# Nanobody design against an ant MADF domain-containing protein

The target is a MADF domain-containing protein from Formicidae.

Target sequence: MPNVWTEDDTEKLIALYGQYQCLWNPFHPEFNNKSLRYEAYKKIKNFINIPGLTICDCINRIVNVKKEYCYELSKIAAAISYEKLYVPKVKWFKRMHMLFFPYMPLSHNNFRKVCNKNSI

Starting nanobody: DVQLVESGGGLVQPGGSLRLSCAASGFTSRVFLMGWFRQAPGKEREFIGAIRLDEGTKFYAVSEWGRFTISRDNSKNTLYLQMNSLRPEDTAVYYCAAVKYDEDDPFDLINYWGQGTLVTVSS

Computed backbone of the complex, before any changes:
Amino acid sequence: MPNVWTEDDTEKLIALYGQYQCLWNPFHPEFNNKSLRYEAYKKIKNFINIPGLTICDCINRIVNVKKEYCYELSKIAAAISYEKLYVPKVKWFKRMHMLFFPYMPLSHNNFRKVCNKNSI
Amino acid sequence: DVQLVESGGGLVQPGGSLRLSCAASGFTSRVFLMGWFRQAPGKEREFIGAIRLDEGTKFYAVSEWGRFTISRDNSKNTLYLQMNSLRPEDTAVYYCAAVKYDEDDPFDLINYWGQGTLVTVSS
């Protein structure tokens, strides 16, 4: 933060995040390596080059984007149960979907509870 | 807190078949994804295929379709890799992997790896 993330800056953040598989690919050998994960976020903060942005701001935005992505998935699922189509409109959805959909534990009750919360 | 033990590796002739097993033990209640990898000498670890334990969906690397089949037993604590029509280039250490999610945050994932089992395909 210091303020509101634009959609363009958010998409740039997600593109950078996607370059560091240890942050999102649970089959990456160094996925559990906290030091390498921190260094990856440090590089992302430096490459995104937004004045005043901190490493913590980058981490927090990714956390919030994951929650928003989760909520978009819940809207898709709800539309299907009414035999309707919902298409997410946020610019970054497609890229997040490519990264996370294979690794989402979608059928667990706690997952549905987390994704259905008004997290924002 | 999850232990994975692969077995079933060994020496096999070209064209032969082999079935690998991966026994999972420990705190496995939130393991939802398991997969097979291999690493040939001097090469990077290569994805073979995986299964989603919560729904049974399987997905494979494009290069391995048709020869390798992933399955699991009724307990769902043992993962299998059936390998048919083996070739010398299939010689590698084969690894099992498991992915577990955090109870409070499904995006907080932890992975676990077995020690591997050697498969040698040689005439």

All structures and effects on binding described here are computed, and none is measured.

## CDR3 and the target's aromatic patches

The first candidate, A50->V/D54->S/D104->R/F107->L (numbered sequentially along the chain), comes out far behind the start in the prediction. Binder F107 originally lies against target K66, Y69, C70, F100 and M104, a largely hydrophobic site that leucine may fill poorly. The variant has no reliable pose, however, and any of the mutations could contribute.

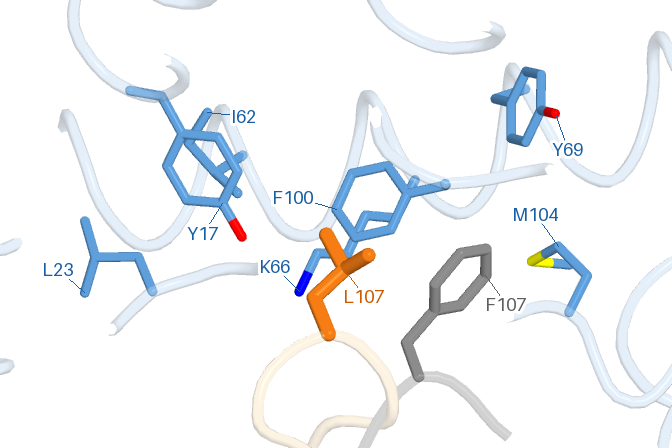
F107->L overlaid on the earlier pose, with the old side chain gray, the new one orange, and target residues including K66, Y69 and F100 blue. The close-ups each come from a single predicted structure, whose polar contacts are dashed; the text goes by what most predictions agree on, which may be fewer bonds.

F32->L/F107->D/L109->W/N111->F is predicted to destabilize the complex greatly. No dependable structure emerges. Aspartate would put charge into that same hydrophobic site, while phenylalanine cannot reproduce the side-chain hydrogen bonds from binder N111 to target P26, H28 and N32.

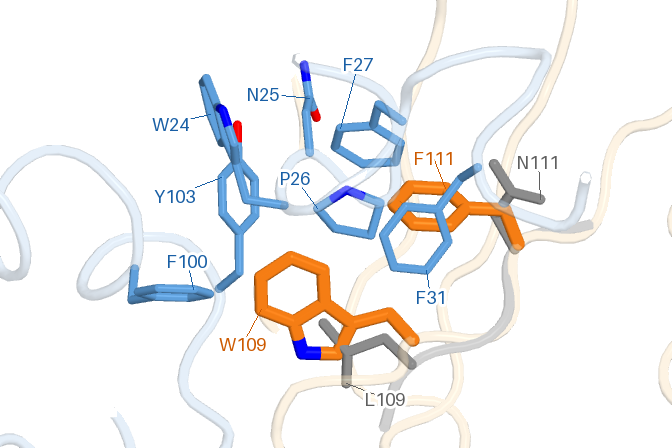
N111->F and L109->W on the earlier pose, beside target P26, F27 and F31.

With F32->Q alone, predicted binding is sharply reduced. The original ring rests on target Y103, M104 and P105. A flexible, polar glutamine apparently cannot replace it in this background, and the binder's placement becomes uncertain.

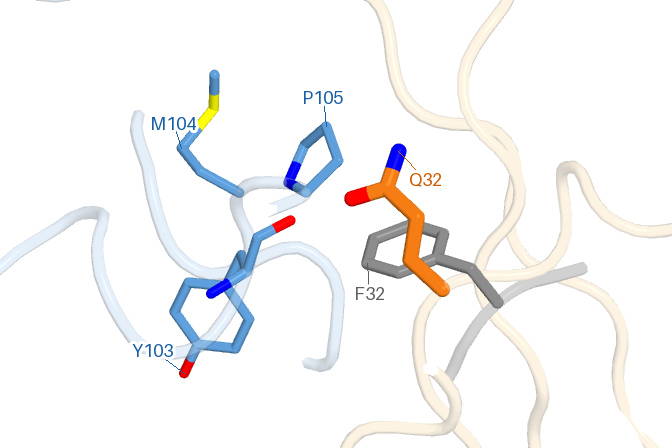
F32->Q with target Y103, M104 and P105.

The modelled interaction gets much weaker with R52->M/D54->N/A97->F/N111->I, and no clear pose results. Methionine and isoleucine remove side chains that hydrogen-bond to the target backbone, at P102 and M104 in the case of binder R52. A ring replacing the small binder A97 may also crowd target F27.

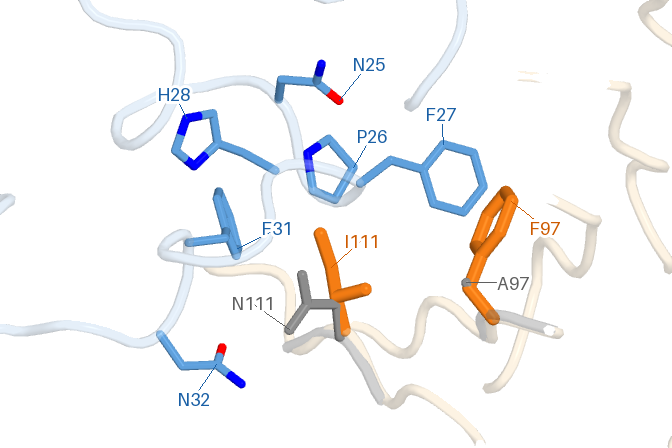
N111->I and A97->F on the earlier pose, near target P26, F27 and N32.

## CDR1 position 32 and the middle of CDR3

F32->Q/T57->N/D105->Y/P106->I comes out far ahead in the prediction and becomes the best design so far. Binder D105 has no steady partner, whereas its replacement tyrosine reaches target C115, N116 and K117. Binder I106 keeps the proline's contacts with target P105 and V114, adds target M104, and forms a backbone-to-backbone hydrogen bond with target V114, plausibly because isoleucine has the amide hydrogen that proline lacks.

Binder Q32 touches target Y103 and P105, while position 57 still has no steady contact. Elsewhere, binder L33 gains target P102 and binder R52 gains target F101, as binder A50 and N111 lose contacts around target F27. This comparison credits no single mutation, and all four carry forward.

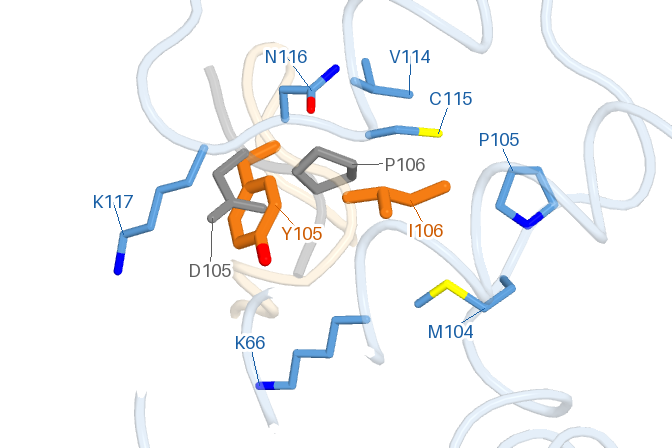
P106->I and D105->Y with target M104, P105 and V114 through K117.

The reversion Q32->F greatly reduces predicted binding relative to this new best. The ring regains target M104, and binder F47 and A50 settle on target F27, but binder L33, R52 and D54 lose their packing against target P102, F101 and L106, respectively. Glutamine, harmful in the starting design, is thus favored alongside the other three mutations, perhaps because they seat the binder differently.

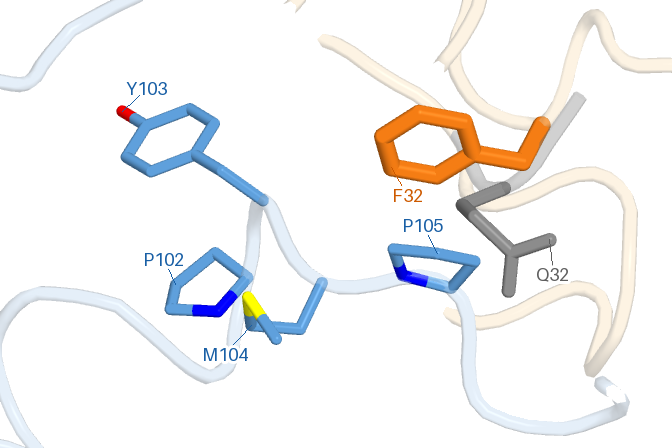
Q32->F beside target P102 through P105.

Q32->Y makes the modelled interaction much weaker. Tyrosine adds a hydrogen bond to the backbone of target Y103 and contact with target M104, yet the same packing by binder L33, R52 and D54 disappears. Either ring seems to shift the binder toward target F27, at a cost that local gains do not repay.

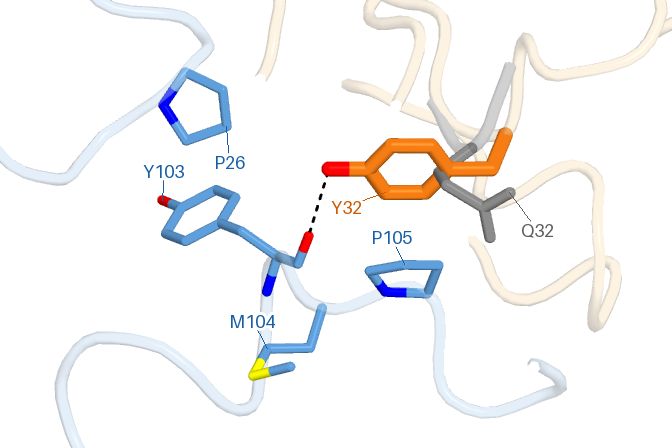
Q32->Y near target Y103, M104 and P105, with the old binder laid onto the new pose.

## Around the target's F101 to H108 segment

L33->F/D54->A/A98->W/E103->M falls far behind in the prediction, with no trustworthy pose. Alanine cannot make the hydrogen bond from binder D54 to the backbone of target L106. Phenylalanine may also be too bulky where binder L33 meets target F27, P102 and Y103.

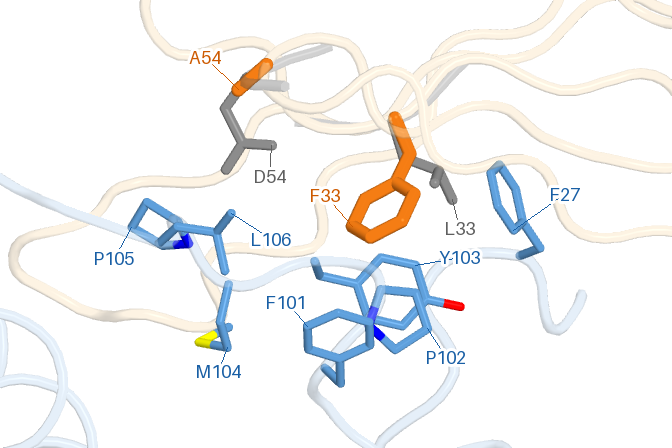
L33->F and D54->A on the earlier pose, with target F27, P102, Y103 and L106.

For R52->Y/Y105->Q/F107->D/N111->L, predicted binding is greatly reduced and the pose is unresolved. The candidate removes two aromatic contacts from CDR3 and replaces two side chains that bond to the target backbone, so the cause cannot be narrowed down.

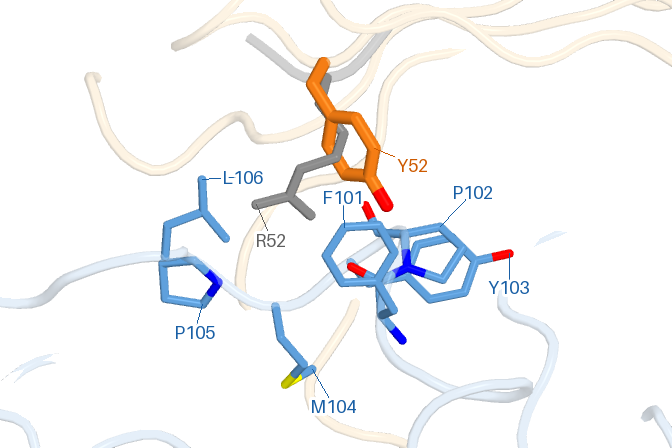
R52->Y from this combination, overlaid on the earlier pose near target F101 through L106.

Y101->F is predicted to destabilize the complex severely. Binder Y101 lies against target P105 and H108, and removing only its hydroxyl leaves no reliable pose. A polar role is possible, but the packing contacts do not explain the loss.

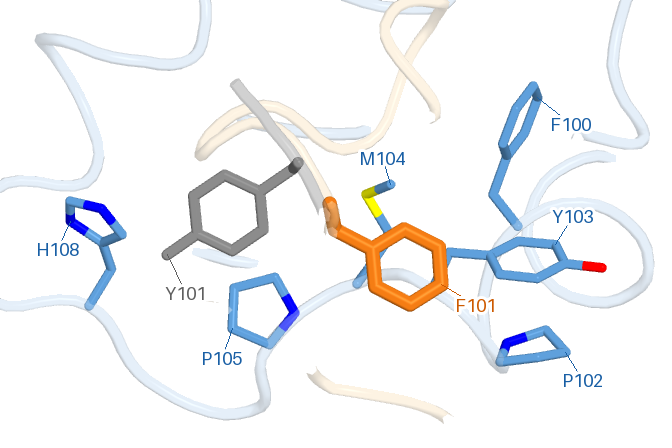
Y101->F on the earlier pose, near target P105 and H108.

On its own, R52->Y comes out far behind in the prediction and cannot be placed with confidence. The arginine hydrogen-bonds to the backbone of target F101, P102 and M104. Its branched, charged tip suits a cluster of carbonyls, which a single tyrosine hydroxyl probably cannot satisfy.

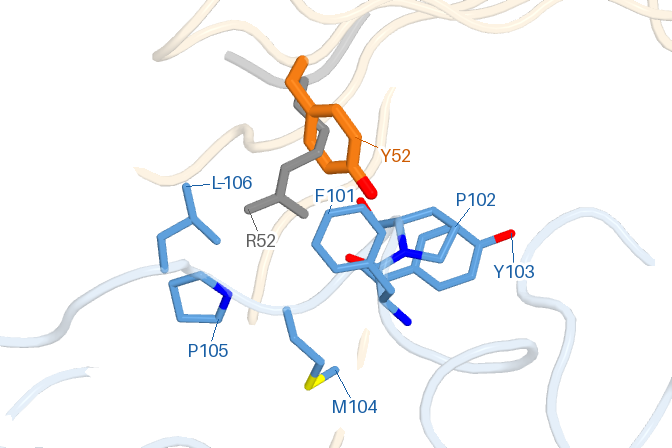
R52->Y alone on the earlier pose, with target F101, P102 and M104.

E55->D improves predicted binding and is carried into the best design so far. The glutamate rests against target L106, whereas the shorter aspartate only grazes target F101 and L106. It may fit this edge more easily while keeping the charge, though the contacts do not account for the gain.

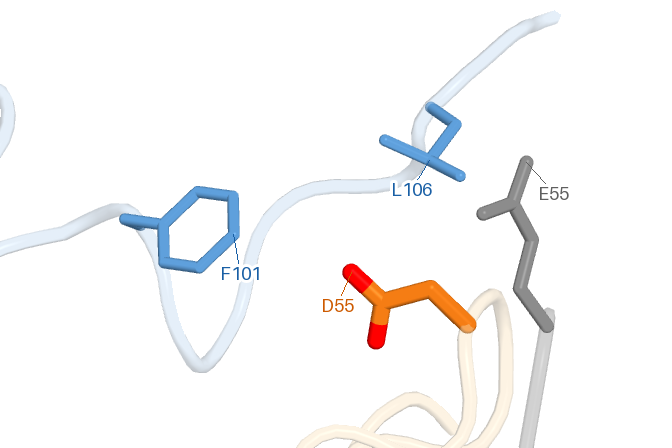
E55->D beside target F101 and L106.

Applied to the D55 design, Q32->F makes the modelled interaction much weaker. Both side chains touch target Y103, M104 and P105, so the difference probably lies elsewhere. Binder L33, F47 and A50 gain target F27, while binder L33 leaves target P102 and binder R52 and F59 stop packing against target F101, much as with the earlier rings.

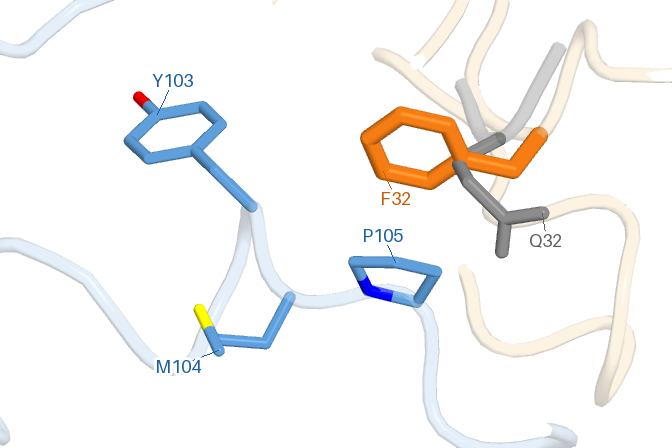
Q32->F with target Y103, M104 and P105, the old binder superimposed on the new pose.

## The CDR2 edge and CDR3 packing

L33->I/D54->M/D55->W/L109->Y sharply reduces predicted binding and gives no settled pose. Both acidic CDR2 side chains become hydrophobic, removing the group that bonds to the backbone of target L106. Tyrosine may also crowd the site where binder L109 meets target P26 and Y103.

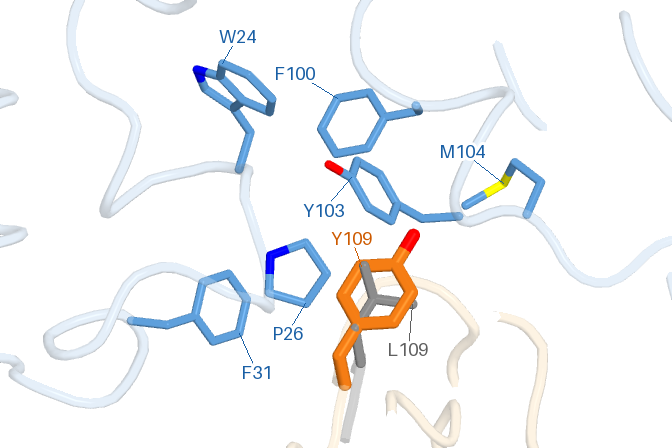
L109->Y among target P26, F31 and Y103.

The prediction puts D55->W/A98->L/F107->W/N111->I far behind, without a credible pose. Tryptophan may overfill the site of binder F107, and isoleucine cannot keep the hydrogen bond from binder N111 to the backbone of target P26. Neither effect is isolated.

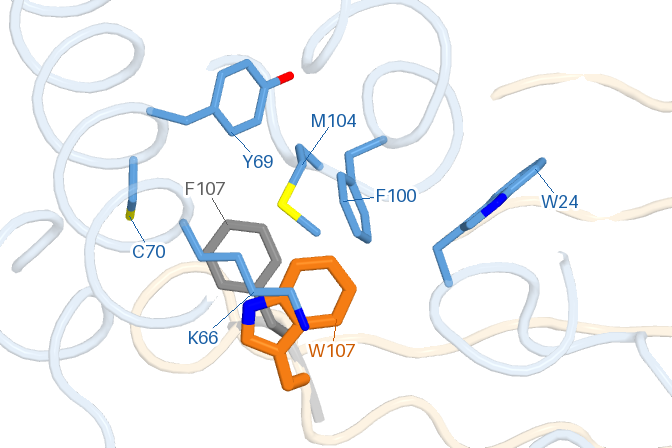
F107->W on the earlier pose, with target K66, Y69, C70 and F100.

A98->Y/V99->E/Y105->H/L109->Y is expected to destabilize the complex greatly, and its geometry is uncertain. Binder V99 sits against target P26, F27 and Y103, so burying a glutamate there is one plausible penalty. Histidine also offers less surface to target C115 through K117.

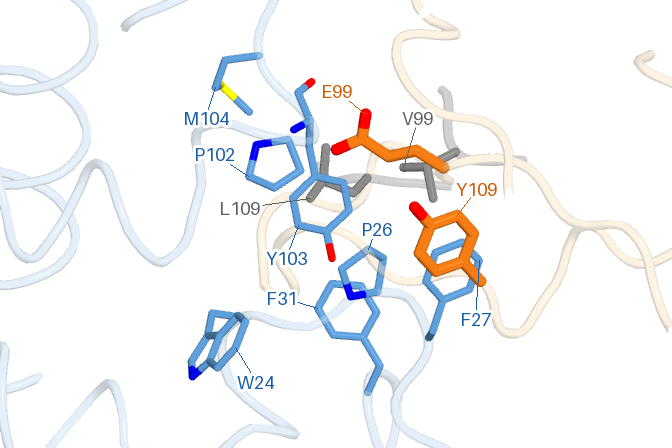
L109->Y and V99->E on the earlier pose, near target P26, F27 and Y103.

With F107->Y, the modelled interaction gets far weaker and no reliable pose remains. The only addition is a hydroxyl, which suggests that the site around target Y69, C70 and F100 lacks either room or a polar partner for it.

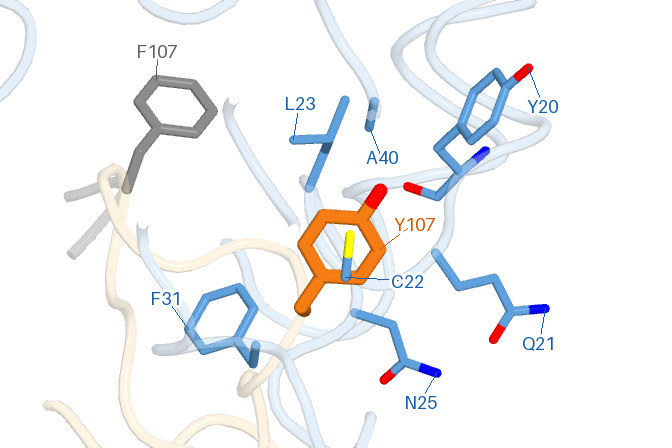
F107->Y overlaid on the earlier pose, with target residues including Y20, L23 and F31.

D55->V comes out far behind in the prediction. Valine only brushes target L106, but neighboring binder D54 loses its hydrogen bond to that residue's backbone. Binder Q32 and R52 also lose packing against target M104 and F101, despite new binder contacts with target F27 and C70. A branched, nonpolar residue may distort a CDR2 conformation that both acids allow.

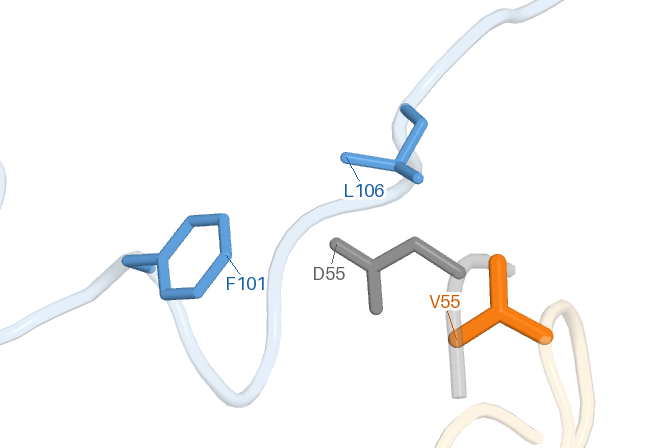
D55->V beside target F101 and L106.

## The whole interface

The best design overall carries F32->Q/E55->D/T57->N/D105->Y/P106->I, and its predicted binding is greatly improved over the start, with a confidently modelled interface.

Final nanobody: DVQLVESGGGLVQPGGSLRLSCAASGFTSRVQLMGWFRQAPGKEREFIGAIRLDDGNKFYAVSEWGRFTISRDNSKNTLYLQMNSLRPEDTAVYYCAAVKYDEDYIFDLINYWGQGTLVTVSS

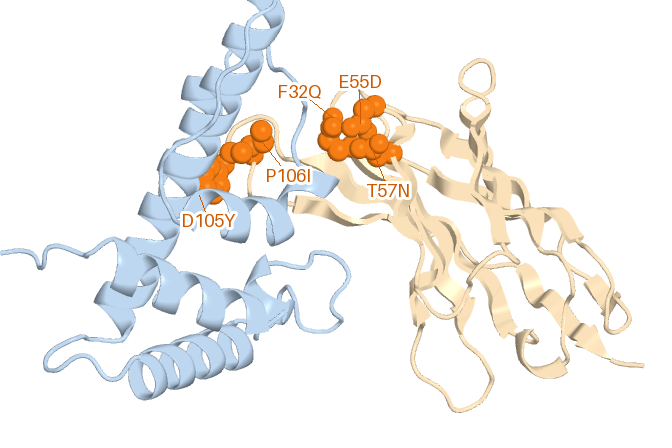
The final complex, with the target pale blue, the binder pale orange, and side chains that differ from the start as orange spheres.

The predictions favor a binder that grips the target's F101 to L106 segment through both packing and backbone hydrogen bonds. Binder R52 and D54 supply the bonds, with Q32, L33, F59 and Y101 packed around them. Single mutations support arginine at 52, tyrosine at 101, a short acid at 55, and phenylalanine at 107 against the target's helical K66, Y69, C70 and F100.

They also favor binder Y105 and I106, an aromatic and an aliphatic residue that together cover target V114 through K117. The evidence for that pair comes as part of a group, and glutamine at 32 is favored only in designs containing that group. Around target P26 and F27, the best model keeps a small binder A97, nonpolar F37, V99, L109 and W113, and a hydrogen-bonding N111, although none is tested alone.

The predictions argue against a ring at binder position 32 once CDR3 is remodelled, valine at 55, and tyrosine in place of R52. Even conservative aromatic swaps need caution, since removing the hydroxyl at binder position 101 or adding one at 107 greatly weakens predicted binding.